The target is a DUF3263 domain-containing protein from Actinomycetota: MTPSDGQARRVITERHQAMLEFERNFWTFDEPKESLIRARFQCSADEYYAELNDLLESPEAMEHDPLVVRRLQRQRLRRRRERLDTGTDAQGGTQR

The starting design is a 65-residue minibinder: PSNADIFQNQIGDIMSEIPKGAARRKRREVAKKLLEKFPSLSEAEQEIIVKNPRETLKILVKQSQ

The predicted pose of the binder on its target:
């Protein structure tokens, strides 16, 4: 257990940096994003997006790459709005 | 942020709007080529692209076919 009480100074981890970088460049690859996620981050797509959603709320991520963080926040809001507008798929939305 | 960073981020938005398939793959190939040469473009050309990234990519797709 780290005795550091400077939790307010969290540094973005290498994993989280890689996640933000992946969101900048995933589109350049031919493979499906979910396949790349499993290979690069050793987790399911659902686990990845849950972690990414938490990361988007972190001040460290915003400081590190505000363009990507703001884009991903906008995309998340847009996807939620679109799901509501298509209406009848009321299964409890995926938060992608 | 540089114009190149802004443009790369815009491509991310654009690609998320296009359904998977041949049209998306074509748009991706055009976007990759433009992004690779983007730093060598003049600042004026860069600003034109950043102002209208969707239209720029549409034109380039037509020119590539």
């Amino acid at each position: 257990m780290t005795p550091s009480d400077g939790q307010a100074r969290r540094v973005i981890t290498e994993r989280h940096q890689a996640m933000l970088e992946f969101e900048r460049n995933f589109w350049t690859f031919d493979e499906p994003k979910e396949s790349l996620i499993r290979a690069r981050f050793q987790c399911s797509a659902d686990e990845y997006y849950a972690e990414l959603n938490d990361l988007l709320e972190s001040p460290e991520a915003m400081e590190h790459d505000p363009l990507v963080v703001r884009r991903l926040q906008r995309q998340r809001l847009r996807r939620r709005r679109e799901r509501l507008d298509t209406g009848t798929d009321a299964q409890g939305g995926t938060q992608r | 942020p540089s114009n190149a960073d802004i443009f790369q981020n815009q491509i991310g938005d654009i690609m998320s709007e296009i359904p998977k398939g041949a049209a998306r793959r074509k748009r991706r190939e055009v976007a990759k080529k433009l992004l690779e040469k983007f730093p060598s473009l003049s600042e004026a050309e860069q600003e034109i692209i950043v102002k209208n990234p969707r239209e720029t990519l549409k034109i380039l797709v037509k020119q590539s076919q």

The site has two parts. Target residues E23 to D30 run from a helix into a loop and present the aromatic F26 and W27 between the charged R24 and D30. A second helical stretch presents L67 and V68, followed by the largely basic row of R71, R74, Q75 and R78. The binder's helix 1 spans both parts, while its helix 2 meets target W27 to D30.

All structures and binding changes described here are computed predictions, with no laboratory measurement behind them. Each trial makes substitutions in the baseline, the best binder up to that point, and is compared with it.

## Trial 1: D5N/N9T

In helix 1, binder D5 forms a salt bridge with target R24, while binder N9 lies against target L67 and R71, hydrogen bonding to the L67 backbone and to R71. Our model suggests that D5N/N9T severely hinders recognition of the target. The variant has no reliable placement, so its contacts are unknown. Losing the charge at position 5 and shortening the reach at position 9 are both plausible causes.

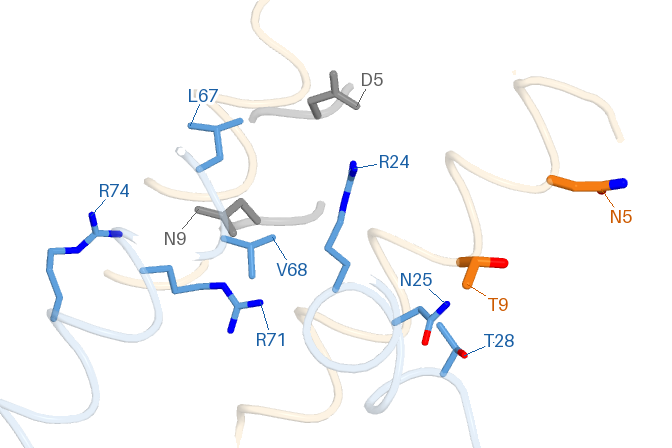
D5N/N9T laid onto the earlier pose near target R24, L67 and R71, with old side chains gray, new ones orange and target residues blue. The close-ups each come from a single predicted structure, whose polar contacts are dashed; the description keeps to bonds found in a majority of the models.

## Trial 2: D5S/I6V

Serine replaces binder D5, the partner of target R24, and valine replaces binder I6, which only grazes target L67. D5S/I6V is expected to weaken the complex greatly. Again no dependable pose emerges. Since I6 contributes little contact, the missing carboxylate is the likelier cause, though the two changes are not separated.

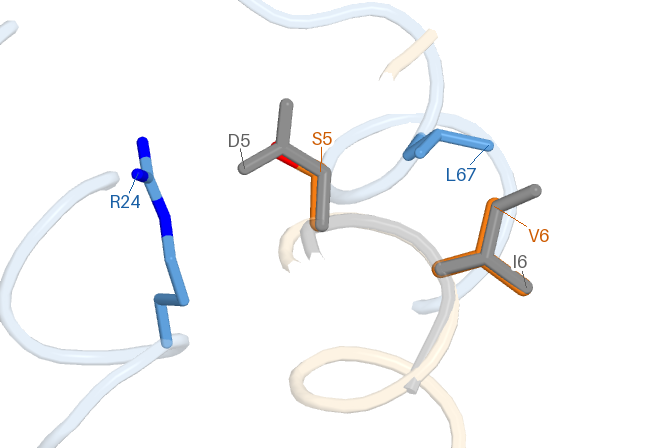
D5S/I6V with target R24 and L67.

## Trial 3: D5S/D13F

Here D5S is examined with D13F, which replaces a binder aspartate that rests on target R71, pairs with R74 and hydrogen bonds to Q75. Predicted binding is sharply diminished, and the binder cannot be placed with confidence. Helix 1 loses two acids that face arginines, which probably spoils its charge match with the site.

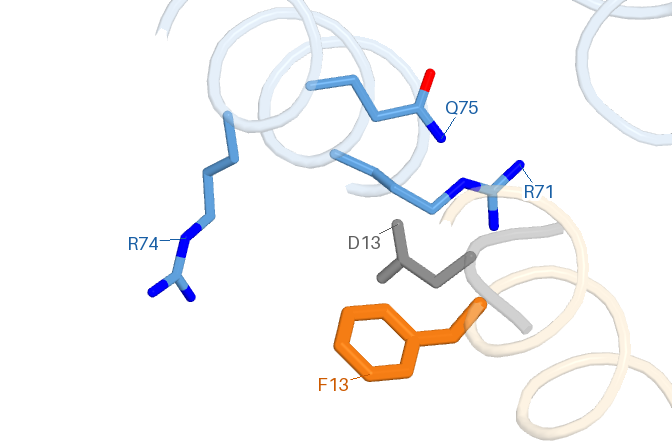
D13F with target R71, R74 and Q75.

## Trial 4: A4S/E36S/T56I

Binder A4, E36 and T56, in helices 1, 2 and 4, have no lasting contact with the target. If we introduce A4S/E36S/T56I, the prediction is much looser binding.

The new residues also stay off the target, but the pose shifts. Binder M15 reaches target F26 and binder R54 reaches target T28. Meanwhile binder P1 leaves target L67, binder Q8 loses its bond to the target R24 backbone, and binder D13 loses its salt bridge to target R74. The effect seems indirect, perhaps through the packing of the binder's own helices.

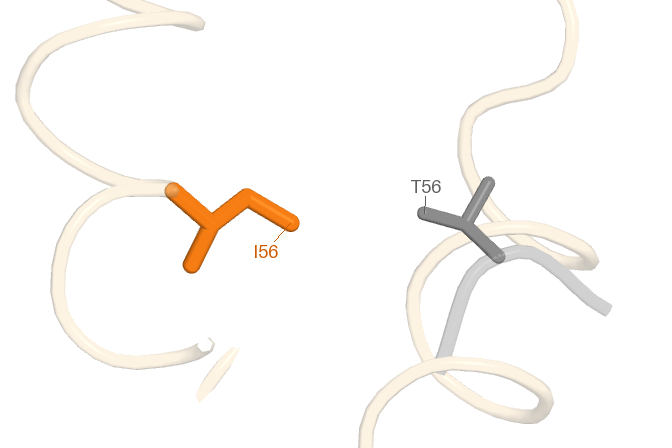
T56I, with the old binder laid onto the new pose and no target residue close enough to draw.

## Trial 5: R28K/A31Q

In helix 2, binder R28 lies against target W27 and D30, bonds to the F29 backbone and forms a salt bridge with D30. Binder A31 sits against target W27. Our model suggests that R28K/A31Q strongly hinders recognition, leaving no trustworthy pose. Lysine keeps the charge but lacks arginine's broad array of hydrogen bond donors, and glutamine may be too large beside the tryptophan. Either could be responsible.

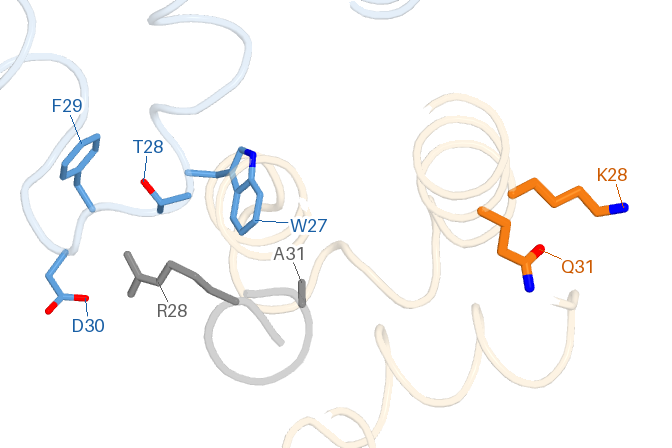
R28K/A31Q laid onto the earlier pose, with target W27, T28, F29 and D30.

## Trial 6: Q8V/N9D/I11L

Binder Q8 lies along target R24 and hydrogen bonds to its side chain and backbone. Binder N9 bridges target L67 and R71, and binder I11 touches target W27. Q8V/N9D/I11L is expected to weaken the complex.

Binder V8 and L11 keep their packing partners, and D9 gains a salt bridge to target R71. However, the hydrogen bonds to target R24 and the L67 backbone disappear, as does the one from binder S16 to target R78. The new charge pair apparently does not repay these losses.

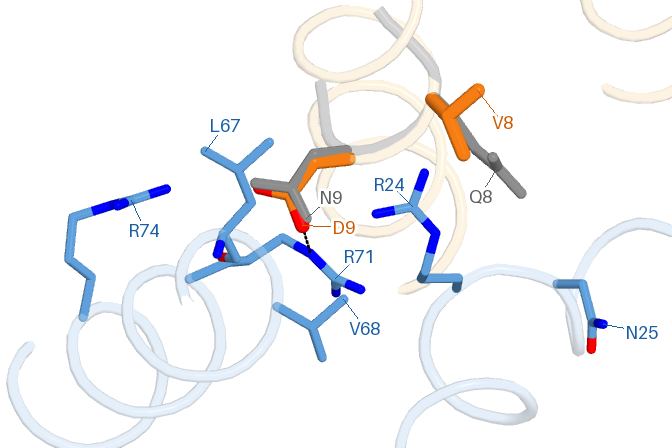
Q8V and N9D with target R24, L67, R71 and R74.

## Trial 7: N9D/I49V

Here N9D, facing target L67 and R71, is examined with I49V, which lies off the interface in helix 3. Modelled binding is diminished, so the starting design remains the baseline. Binder D9 pairs with target R71 but drops the bond to the L67 backbone. Asparagine can donate a hydrogen bond to a backbone carbonyl and aspartate cannot, which may explain the cost, although V49 could also affect the fold.

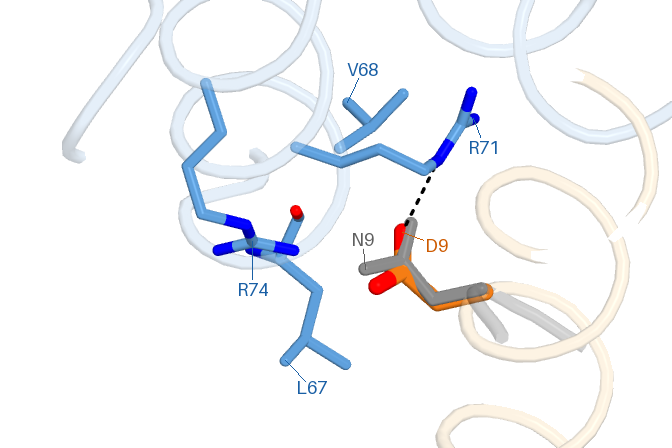
N9D with target L67, V68, R71 and R74.

## Trial 8: G12L/E47K

Binder G12, in helix 1, only brushes target W27, R71 and Q75, and binder E47, in helix 3, has no steady contact. If we introduce G12L/E47K, we see tighter predicted binding, and both substitutions enter the baseline.

Binder L12 nestles among target R24, F26, W27 and R71, joining the two parts of the site, while binder K47 stays off the target. Leucine probably fills a space that glycine leaves empty, and it also favors a helix more. It is the likelier contributor, though it is not tested alone.

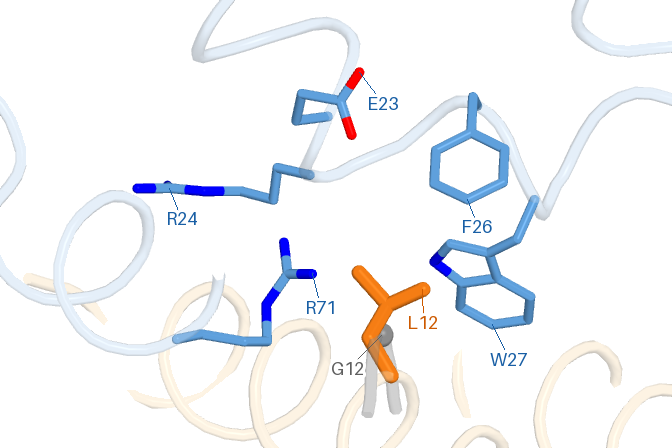
G12L with target E23, R24, F26, W27 and R71.

## Trial 9: N9D/E36K

N9D again replaces the amide bonded to target L67 and R71, while E36K reverses a helix 2 charge outside the interface. Our model suggests that the pair greatly hinders recognition.

Binder D9 forms salt bridges with target R71 and R74, and binder E17 with target R78. Yet binder I11 and A31 come away from target W27, and binder R28 loses its salt bridge to target D30. Gains along the basic row seem unable to offset a poorer hold around the tryptophan.

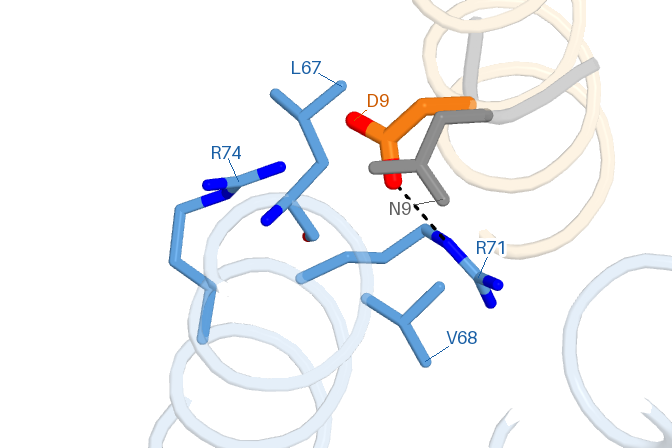
N9D beside target L67, V68, R71 and R74.

## Trial 10: R27F/L41F/V61I

Binder R27 in helix 2, L41 in a loop and V61 in helix 4 all lack persistent target contacts. R27F/L41F/V61I is expected to strengthen the complex, and all three are carried forward. The new side chains do not engage the target either, so contacts do not explain the gain. Better packing within the binder is one possibility.

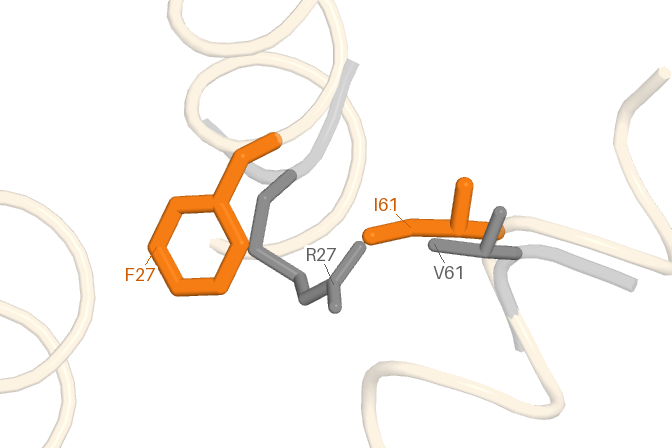
R27F and V61I, with no target residue near enough to draw.

## Trial 11: N9D/S16D

Here N9D is examined with S16D. Binder N9 bonds to target L67 and R71, and binder S16, further along helix 1, bonds to target R78. Predicted binding is essentially unaffected, and the baseline stands.

Binder D9 pairs with target R71, while binder D16 touches target Q75 and pairs with R78 and R79. These salt bridges may only balance the lost L67 backbone bond and the cost of drawing charges out of water.

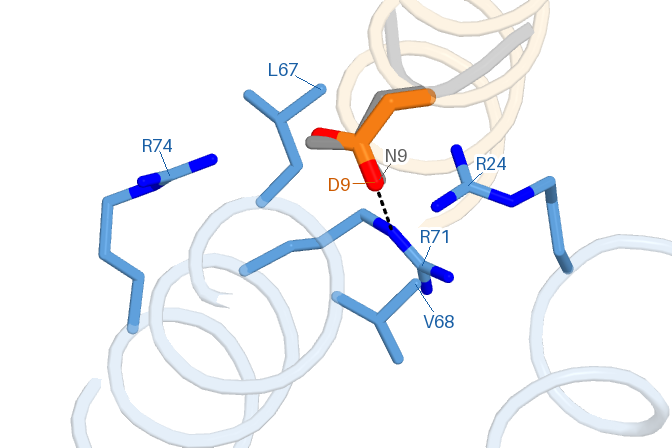
N9D with target R24, L67, R71 and R74.

## Trial 12: M15L/L35F

Binder M15 in helix 1 and L35 in helix 2 both rest against target W27. If we introduce M15L/L35F, computed binding is tighter, and the pair joins the baseline. Both new residues keep that contact, while binder R28 no longer packs against the tryptophan. A less flexible leucine and a larger aromatic ring may enclose the indole more snugly, but their shares cannot be separated.

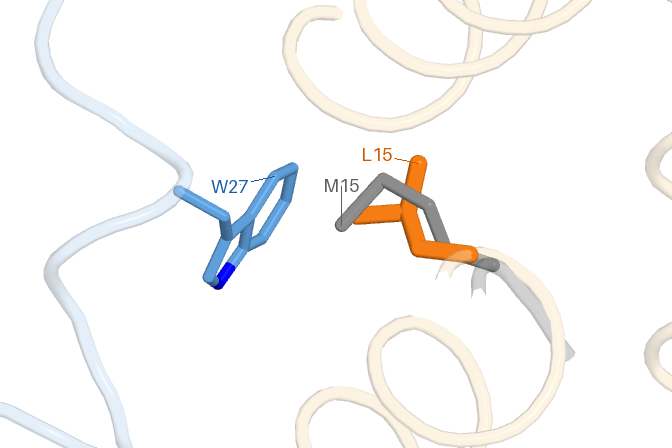
M15L with target W27.

## Trial 13: D5Q/R28Y/A31V

Binder D5 pairs with target R24, and binder A31 touches target W27. Binder R28 now bonds to the backbone of target W27, T28 and F29 and pairs with D30. Our model suggests that D5Q/R28Y/A31V badly hinders recognition.

Binder Q5 still touches target R24 but has no salt bridge. Binder Y28 holds only target W27, which V31 scarcely reaches, and binder N9 loses its bond to target L67. Disruption at both ends of the interface probably outweighs the gains, which include a salt bridge from binder K32 to target D30.

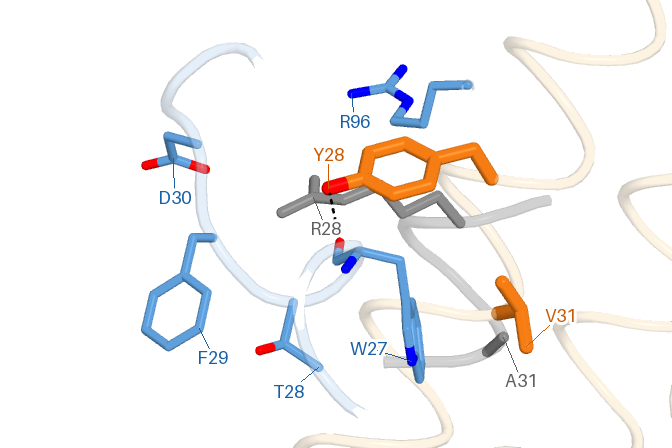
R28Y and A31V with target W27, T28, F29 and D30.

## Trial 14: N9D/L12E/L15I

Binder N9 bonds to target L67 and R71, binder L12 sits among target R24, F26, W27 and R71, and binder L15 touches target W27. N9D/L12E/L15I is expected to weaken the complex greatly.

Both new acids pair with target R71, and binder I15 keeps its contact. However, binder E12 no longer touches target R24, binder A31 leaves target W27, and the bonds to the target L67 and T28 backbones go. Placing a carboxylate against target F26 and W27 is probably costly despite the added salt bridges.

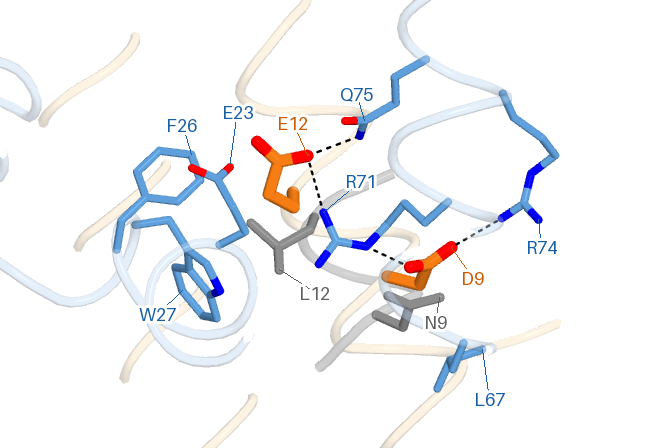
N9D and L12E with target F26, W27, L67, R71 and Q75.

## Trial 15: N9D/S16G/F35L

Here N9D/S16G/F35L is examined. It alters the binder's amide at target L67 and R71, its serine at target R78 and its phenylalanine at target W27. Modelled binding is greatly diminished.

Binder D9 pairs with target R71 and R74, binder G16 makes no stable contact, and binder L35 still touches target W27. Glycine may destabilize helix 1 as well as removing a hydrogen bond, and the return to leucine may give up some of the earlier gain.

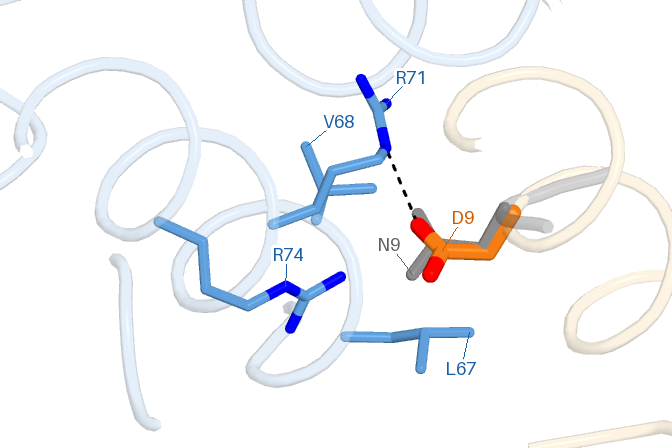
N9D near target L67, V68, R71 and R74.

## Trial 16: N9D/S16D

This pair returns on a baseline that now includes M15L/L35F, with binder N9 still bonded to target L67 and R71, and binder S16 to target R78. If we introduce N9D/S16D, predicted binding holds about steady, and the baseline is kept.

Binder D9 pairs with target R71 and R74, and binder D16 with target R78 and R79. At the same time, binder D5 and Q8 lose packing against target R24, and Q8 loses its bond to that backbone. The extra acids appear to trade one set of contacts for another.

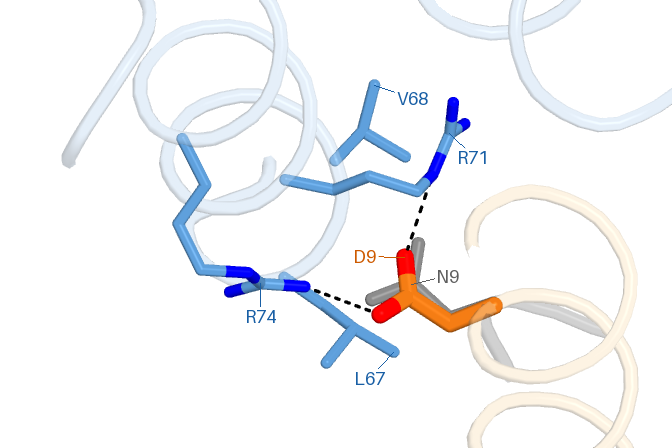
N9D shown with target L67, V68, R71 and R74.

## Trial 17: D5T/Q8Y

Binder D5 and Q8 hold target R24 through a salt bridge and a backbone hydrogen bond, and Q8 also touches target W27. Our model suggests that D5T/Q8Y severely hinders recognition, and it finds no convincing pose. Threonine removes the charge and tyrosine may crowd the site. The result fits the other trials that remove D5, although none changes it alone.

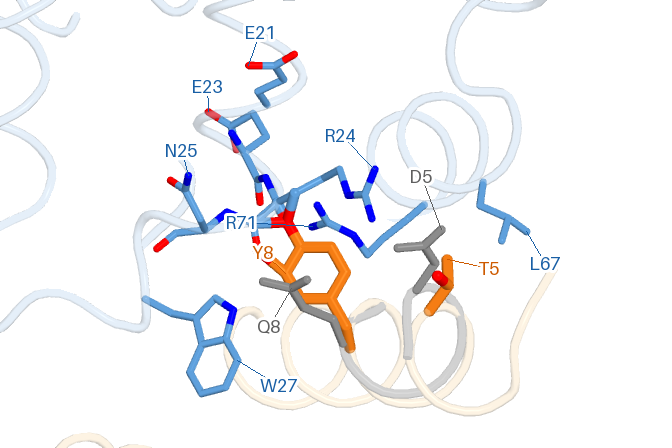
D5T/Q8Y with target R24, N25, W27, L67 and R71.

## Trial 18: L12E/S16H/R28Y

Binder L12 occupies the space beside target F26 and W27, binder S16 bonds to target R78, and binder R28 holds the target stretch from W27 to D30. L12E/S16H/R28Y is expected to weaken the complex sharply. With no reliable pose, the cause is uncertain, but a charge in the nonpolar center and the loss of the arginine are both likely burdens.

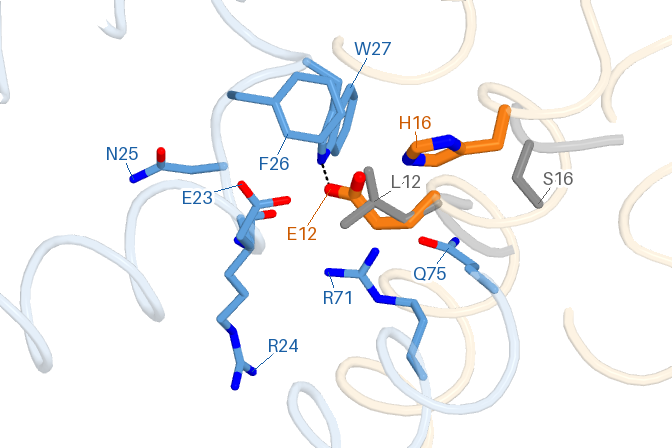
L12E and S16H with target R24, F26, W27, R71 and Q75.

## Trial 19: I6V/L12F/R28K

Here I6V/L12F/R28K is examined. Binder I6 skims target L67, binder L12 lies among target R24, F26, W27 and R71, and binder R28 engages target D30 and the preceding backbone. Predicted binding is greatly diminished, and no pose is dependable. Each substitution preserves hydrophobicity or charge, so shape probably matters: phenylalanine may not fit the leucine's space, and lysine may not reproduce the arginine's bonds.

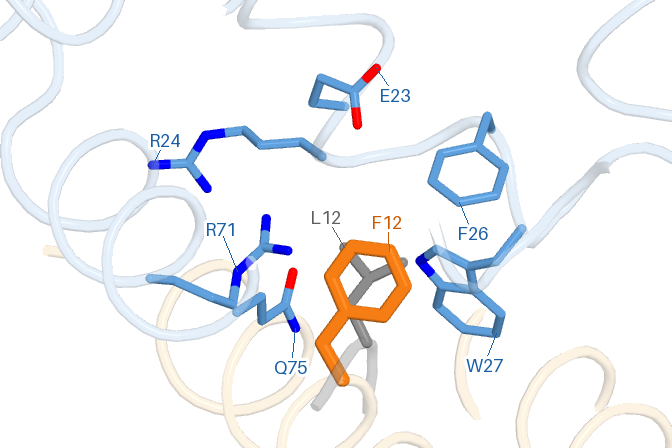
L12F with target R24, F26, W27, R71 and Q75.

## The resulting design

The best design is the baseline set in trial 12. It carries G12L/M15L/R27F/L35F/L41F/E47K/V61I and is predicted to bind far better than the start, with a confidently modelled interface.

Its sequence is: PSNADIFQNQILDILSEIPKGAARRKFREVAKKLFEKFPSFSEAEQKIIVKNPRETLKILIKQSQ

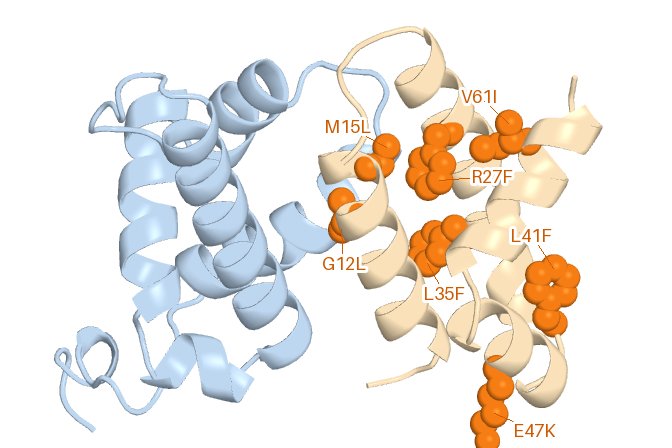
The whole final complex, with the target pale blue, the binder pale orange and side chains that differ from the start as orange spheres.

## What this target wants

The predictions favor a nonpolar surround for target W27, built from binder I11, L12, L15, A31 and F35. Leucine suits position 12, where it also reaches target R24, F26 and R71, and alanine suits position 31. Variants with glutamate or phenylalanine at 12, or a larger residue at 31, all fare much worse. Since substitutions always come in groups, these single-position preferences are inferences.

Around that center, the predictions favor specific polar partners. On the binder, these are an acid at 5 and glutamine at 8 for target R24, asparagine at 9 for the target L67 backbone and R71, aspartate at 13 for target R74 and Q75, and serine at 16 for target R78. Helix 2 adds arginine at 28 for target D30 and the nearby backbone, and lysine at 32 for target W27 and T28.

They argue against removing binder D5 or R28, and against adding acids merely because the target is rich in arginine. Variants with N9D at best break even, and only alongside S16D. Positions away from the interface also deserve care, since changes there move predicted binding in both directions.